# Designing a minibinder against a RelE/ParE family toxin

The target is a bacterial RelE/ParE family toxin from a type II toxin-antitoxin system.

Target sequence: MIKIIYTKQSLKHLQQIKEFISKNNPQNANNFLLKIKQQIELLVEFPQIGKVNLTMNHENIRDYVVQGYKIIYKINDNNILIIAVYKNTNFDESILSKYK

Starting binder: MNISKEEALKILLEVMNKLQDILEELNKLIDEAGEGAGILKKIREIVETIELIFLKIYKKVMQ

The two are predicted to dock like this:
């Protein structure tokens, strides 16, 4: 069974996004996190729906865009590792080198 | 016309990757437009809905 594992950094990203959205409308934050969770769960069944990350150019490090955010993940033998969740235009991909 | 399961899955993945390309470009345009991005955000919702439809088809073919 493939499991989803979150890095500490990706959990922090999700919390920051929740807090940002909640300032305007807490219900929108809950709806957003539900949609993100549903999309991340799809990566277990369909890990190739994300595109190969162009910076790392490694078949198992991929990008998946949902709701204006980019999910960066790594496909491992027994899990999907969620590395980051960022605004599509604000991501510093230099941090990905440690996941090669 | 008769296509294999593997061919159908490959085509569906290609379509979903193209939809991801569109979503990336839409997000760039939305960020550039700022407050004027309303229609672009509506288009993004439509593209995301289409993506979910293709994902449902993908799941059925996988089964």
């Amino acid at each position: 069974m493939i499991k989803i594992i979150y890095t500490k950094q990706s959990l922090k990203h999700l919390q920051q996004i929740k807090e940002f959205i909640s300032k305007n409308n807490p219900q929108n934050a809950n709806n957003f996190l539900l949609k993100i969770k549903q999309q991340i769960e799809l990566l277990v069944e369909f890990p190739q729906i994300g595109k190969v990350n162009l910076t790392m150019n490694h078949e198992n490090i991929r990008d998946y865009v949902v709701q204006g955010y980019k999910i960066i993940y790594k496909i491992n033998d027994n899990n999907i590792l969620i590395i980051a969740v960022y605004k599509n235009t604000n991501f510093d991909e230099s941090i990905l080198s440690k996941y090669k | 016309m008769n296509i294999s399961k593997e061919e159908a899955l490959k085509i569906l993945l290609e379509v979903m990757n193209k939809l991801q390309d569109i979503l990336e470009e839409l997000n760039k345009l939305i960020d550039e437009a700022g407050e004027g991005a309303g229609i672009l955000k509506k288009i993004r919702e439509i593209v995301e809905t289409i993506e979910l439809i293709f994902l449902k088809i993908y799941k059925k073919v996988m089964q």

All structures and effects described here were computed, with binding judged at the predicted interface rather than measured.

## M16S

Following M16S, the binder was predicted to bind more tightly than the starting design. M16, on the binder's first helix, had rested against target loop residue I49. Serine kept that contact and added a hydrogen bond to the I49 backbone, while binder L12 and L23 reached target F46 and V65. The smaller, polar side chain probably let the helix settle against the loop. This mutant became the baseline.

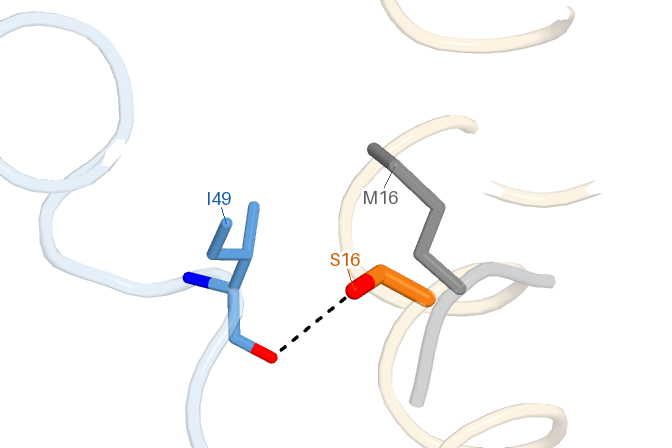
M16S beside target I49, with the old side chain gray, the new one orange and target residues blue. Throughout, dashed lines are the polar contacts of just the one model drawn; the text counts only contacts that most of the models share.

## Q20N

When Q20N was introduced, predicted binding weakened sharply. Binder Q20 had lain against target K51, Y64 and V65 and hydrogen-bonded to the V65 backbone. Asparagine, one carbon shorter, kept the bond but packed only against Y64. In this background, the lost reach apparently went uncompensated.

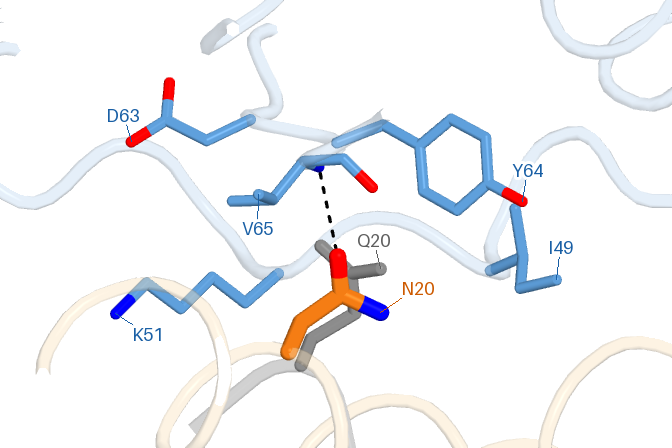
Q20N with target I49, K51, Y64 and V65.

## L13F+K59R

The L13F+K59R mutant was predicted to keep roughly the baseline's affinity. Phenylalanine added target F46 to leucine's contacts with target Q48 and I49, but binder L55 lost I49. On the second helix, arginine preserved lysine's salt bridge to target E45. Gains and losses may have cancelled, and neither substitution was kept.

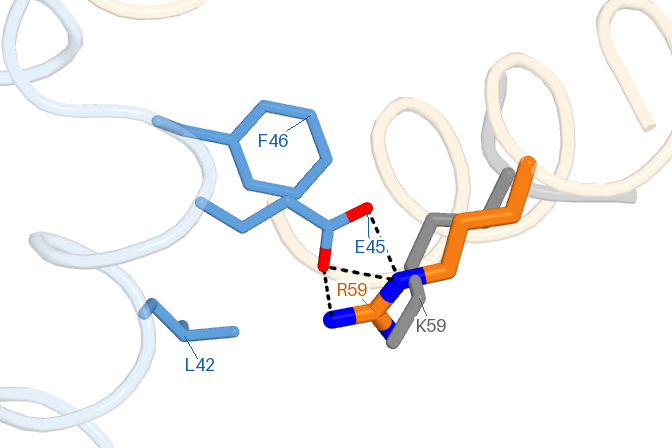
K59R with target L42, E45 and F46.

## N17S+Y58F

The thing to know about N17S+Y58F is that it weakened the modelled interaction. Serine only grazed target K51, which N17 had leaned on, and binder D21 also lost its packing there. F58 met target F46 as tyrosine had. Looser contact around K51 is a plausible cause, though the substitutions were not separated.

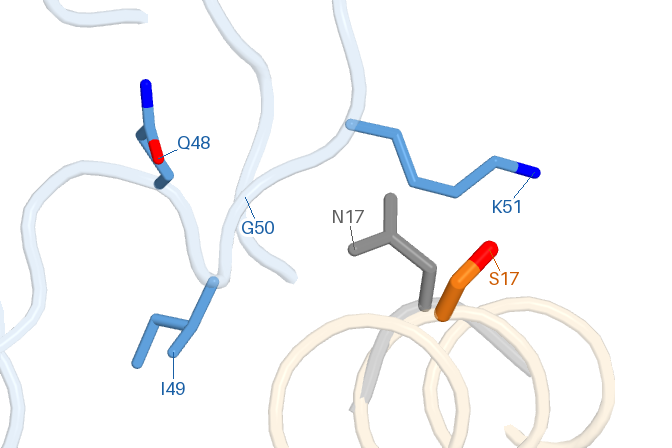
N17S beside target Q48, I49, G50 and K51.

## L9F+L13Y

Here L9F+L13Y lowered predicted binding. Binder L9 had brushed target F46, whereas F9 found no stable partner. Y13 added F46 to the old contacts with target Q48 and I49, but binder L55 left target L42. Extra aromatic bulk at this end of the helix brought no net benefit.

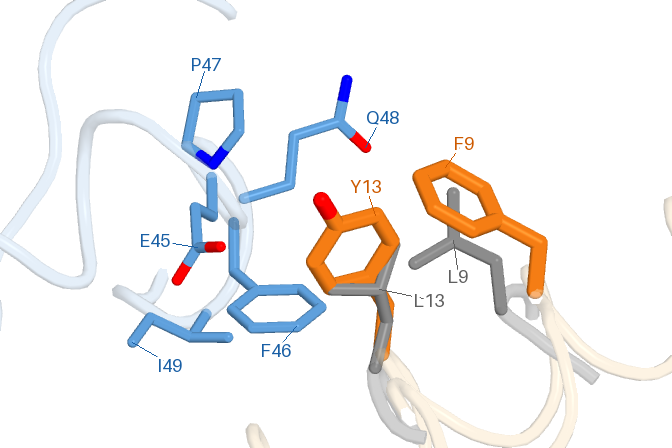
L9F+L13Y near target F46, Q48 and I49.

## L9V

Once L9V was made, the binder was expected to grip more loosely than the baseline. Valine lost leucine's faint touch on target F46, and binder L55 again left target L42. These small changes explain little, although β-branched valine is generally less suited to helices.

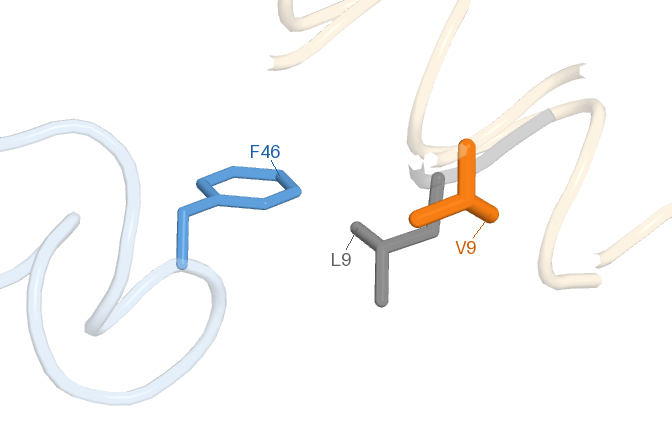
L9V near target F46.

## L9E+Q20N+L23M+K28E

Following L9E+Q20N+L23M+K28E, the binder was predicted to bind far less tightly. N20 exchanged glutamine's contacts for a hydrogen bond to the target I49 backbone. M23 stayed on target V65, E9 hardly reached the target, and E28 bonded to target N88. Binder L12 and L13 lost hydrophobic contacts, and binder E24 lost its salt bridge to target K51. Those losses probably outweighed the new bonds.

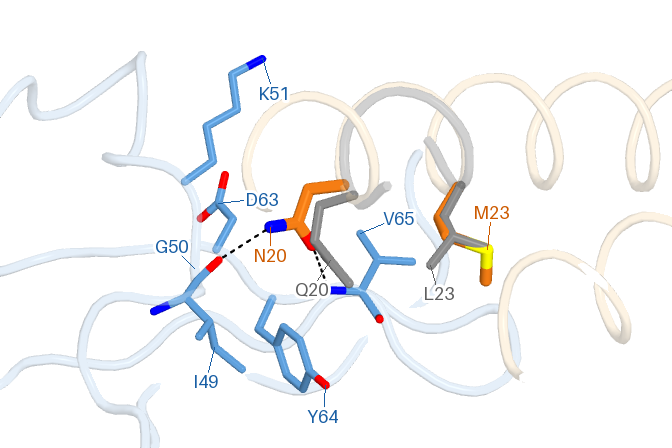
Q20N and L23M with target I49, K51, Y64 and V65.

## L19Y+E48Q

When L19Y+E48Q was introduced, predicted binding improved. Binder E48, on the second helix, had hydrogen-bonded only to target Q67. Glutamine bonded to the backbones of target V65 and Q67 and lay against V66, while binder N27 and R44 also engaged Q67. An amide can donate as well as accept hydrogen bonds, which may suit this exposed backbone. Y19, like leucine, had no lasting target contact, but its contribution cannot be excluded. Both substitutions entered the baseline.

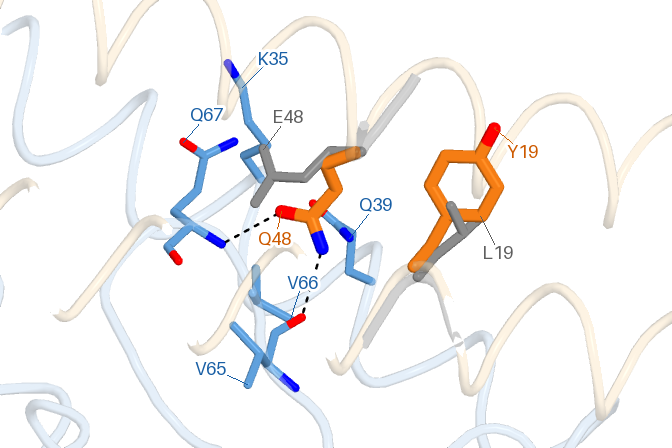
L19Y+E48Q with target V65, V66 and Q67.

## D21N+E24V+E45R+L52M

The D21N+E24V+E45R+L52M mutant was predicted to lose affinity. Binder D21 and E24 had formed salt bridges with target K51, and binder E45 with target K35. All were lost, although N21 still hydrogen-bonded to K51. M52 also lost leucine's firm contact with target Q39. Removing acids opposite lysines probably contributed.

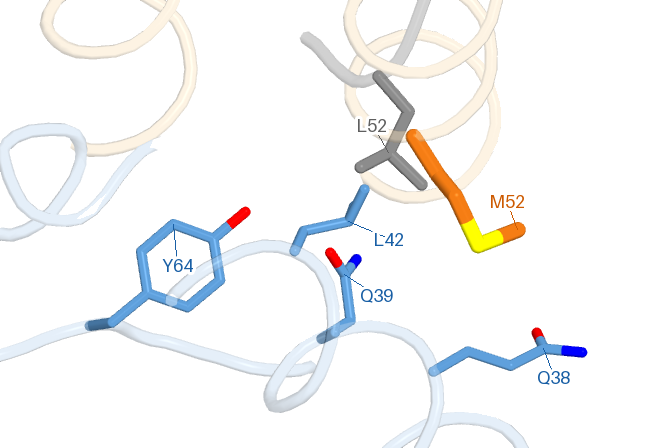
L52M with target Q38, Q39, L42 and Y64.

## L23M

The thing to know about L23M is that it left the modelled interaction about the same. Flexible methionine kept leucine's contact with target V65 and extended to Q67. The added contact brought no clear gain, so the baseline stood.

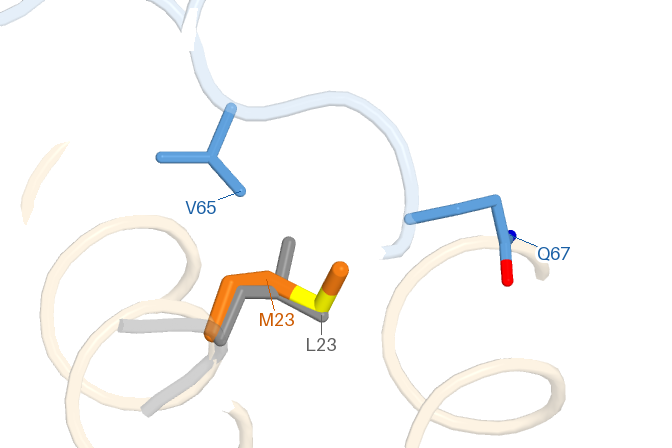
L23M with target V65 and Q67.

## N27D

Here N27D lowered predicted binding. Binder N27 had hydrogen-bonded to the target Q67 backbone and rested on G68. Aspartate only skimmed this loop, and binder R44 and E45 lost Q67 too. Replacing an amide with a carboxylate removes a hydrogen-bond donor, which may have unsettled the patch.

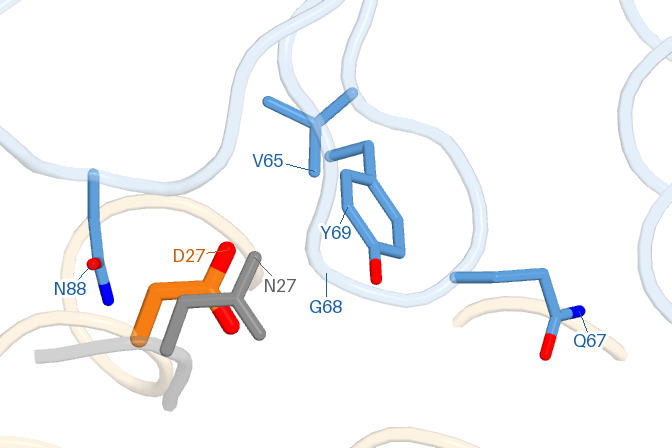
N27D near target V65, Q67, G68 and N88.

## Q20N+L23M

Once Q20N+L23M was made, the binder was expected to grip about as tightly as the baseline. N20 bonded to the backbones of both target I49 and V65, and M23 again reached Q67. Binder Y19 now lay against target Y64 and bonded to the V65 backbone, although binder Q48 lost its own bond there. The tyrosine, absent from the earlier Q20N mutants, may have compensated for the shorter side chain. The pair was not adopted.

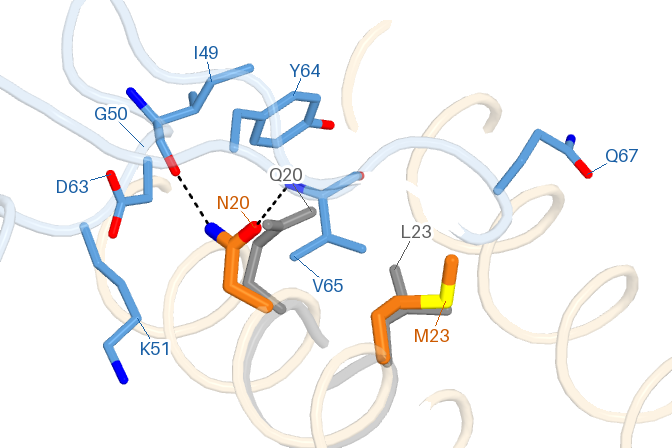
Q20N+L23M with target I49, Y64, V65 and Q67.

## L13I+R44H+Q48N+E51T

Following L13I+R44H+Q48N+E51T, the binder was predicted to bind much less tightly. Binder N48 lost glutamine's bonds to the target V65 and Q67 backbones, and H44 lost arginine's hold on Q67. I13 gave up target I49, and T51 lost even a slight touch on Y64. The shorter second-helix side chains probably fell short of the target, though none can be blamed individually.

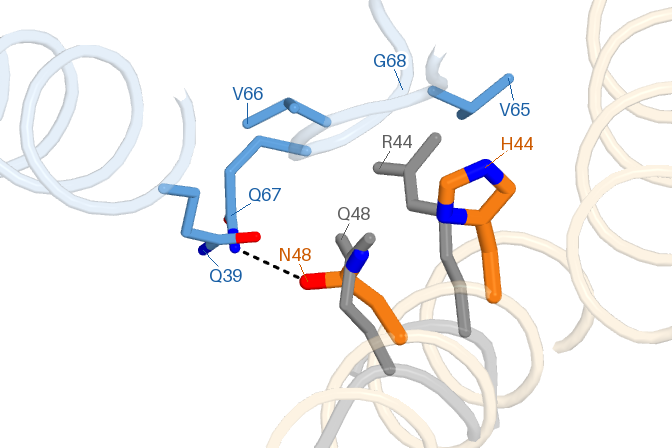
R44H and Q48N near target V65, V66 and Q67.

## L13F+E24D+D31E+Y58L

When L13F+E24D+D31E+Y58L was introduced, predicted binding weakened greatly. D24 gained a salt bridge to target K70 but left V65. F13 added target F46 and L58 retained it, while E31 made no lasting contact. Binder L55 lost F46, and binder E45 lost target K35 and Q67. These scattered losses may explain the result, but no single cause stands out.

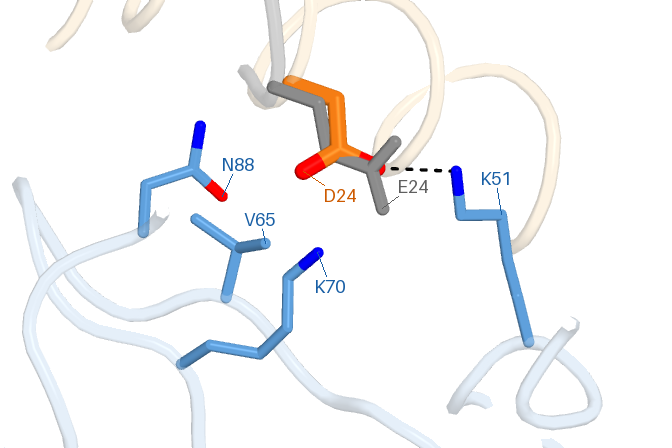
E24D with target K51, V65 and K70.

## N17D+Q20N+L23M+E51F

The N17D+Q20N+L23M+E51F mutant was predicted to gain affinity. Binder E51 had scarcely reached target Y64, whereas phenylalanine packed against both Y64 and I49. N20 bonded to the target I49 and V65 backbones, M23 spanned V65 and Q67, and Y19 again engaged Y64 and V65. D17 only brushed target K51, and binder E24 switched its salt bridge from K51 to target K70.

Since Q20N+L23M had been neutral, adding N17D+E51F made the difference. An aromatic ring covering hydrophobic surface is the likelier explanation, but it was not tested alone. All four substitutions entered the baseline.

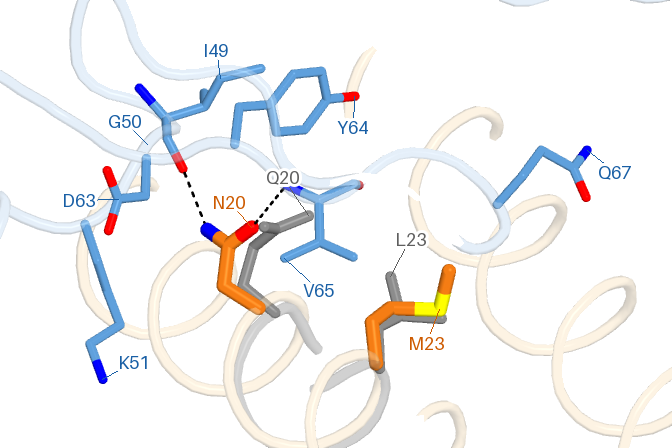
Q20N and L23M with target I49, Y64, V65 and Q67.

## N27D on the updated baseline

The thing to know about N27D in this background is that it weakened the modelled interaction. Aspartate stayed on target G68 and bonded to its backbone, but lost asparagine's bond to the Q67 backbone. Binder M23 and Q48 also lost contacts with Q67. Both N27D mutants thus suggested that the amide helps organize its neighbors around this loop.

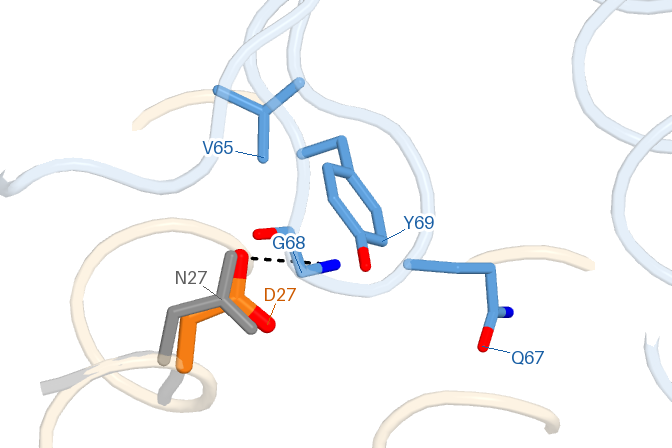
N27D with target Q67 and G68.

## S16Y+Y19V+D21Y+R44S

Here S16Y+Y19V+D21Y+R44S lowered predicted binding drastically. No reliable bound arrangement emerged, so the new contacts are unknown. The substitutions put a large ring where serine had met target I49, and removed the side chains that engaged target Y64, K51 and Q67. Crowding or lost contacts could each have contributed.

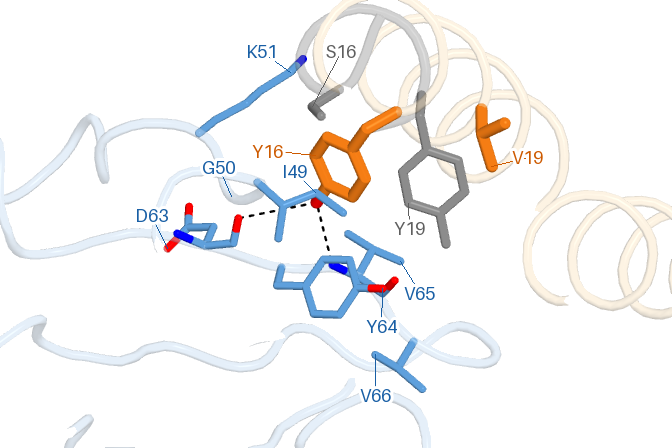
S16Y and Y19V near target I49, Y64 and V65.

## L12F+Y19F+N20R+M23L

Once L12F+Y19F+N20R+M23L was made, the binder was expected to grip far more loosely, and its placement was uncertain. F19 lacked the hydroxyl available to bond with target V65, and long, charged R20 replaced the amide linking the target I49 and V65 backbones. Either might have disrupted the site, as might the changes facing target F46 and Q67.

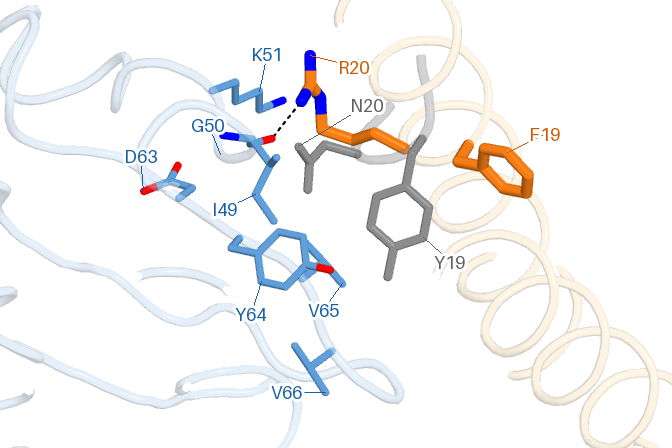
Y19F and N20R near target I49, K51, Y64 and V65.

## S16E+L55N

Following S16E+L55N, the binder was predicted to bind far less tightly, again without a trustworthy bound structure. Binder S16 had contacted target I49, and L55 had covered F46 and I49. Placing a charge and a polar amide against this hydrophobic patch was probably costly, though their shares are unknown.

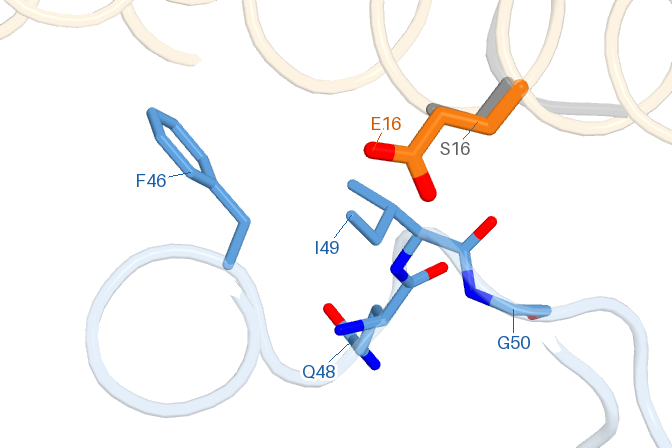
S16E, with the mutant laid onto the earlier design's pose, near target F46, Q48 and I49.

## The final design

The best design was the N17D+Q20N+L23M+E51F mutant, which also carried M16S, L19Y and E48Q. It was predicted to bind far better than the starting design, with a confidently modelled interface.

Final binder: MNISKEEALKILLEVSDKYNDIMEELNKLIDEAGEGAGILKKIREIVQTIFLIFLKIYKKVMQ

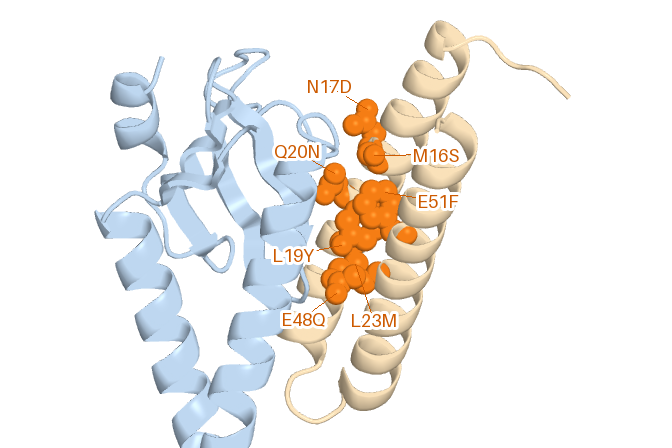
The final complex, with the target pale blue, the binder pale orange and side chains that differ from the start as orange spheres.

## What this target wants from a binder

The predictions favor hydrophobic cover for target F46, I49 and Y64, supplied by binder L12, Y19, F51, L55 and Y58. Beside target I49, they favor a small serine at binder position 16.

Along target V65 to G68, they favor neutral hydrogen-bonding groups that reach the backbone: binder Y19, N20, N27 and Q48, with M23 and R44 packed against Q67. N20 depended on context, being tolerated only in designs that also carried Y19, M23 and Q48. Around these patches, the modelled interface pairs binder D21 and E24 with target K51 and K70, and binder K59 with target E45.

The predictions argue against aspartate at binder position 27 and valine at position 9. Less directly, because the evidence came from combined substitutions, they discourage bulk or charge at binder position 16, a polar residue at 55, shorter side chains at 44 and 48, and removal of the acids facing the target's lysines.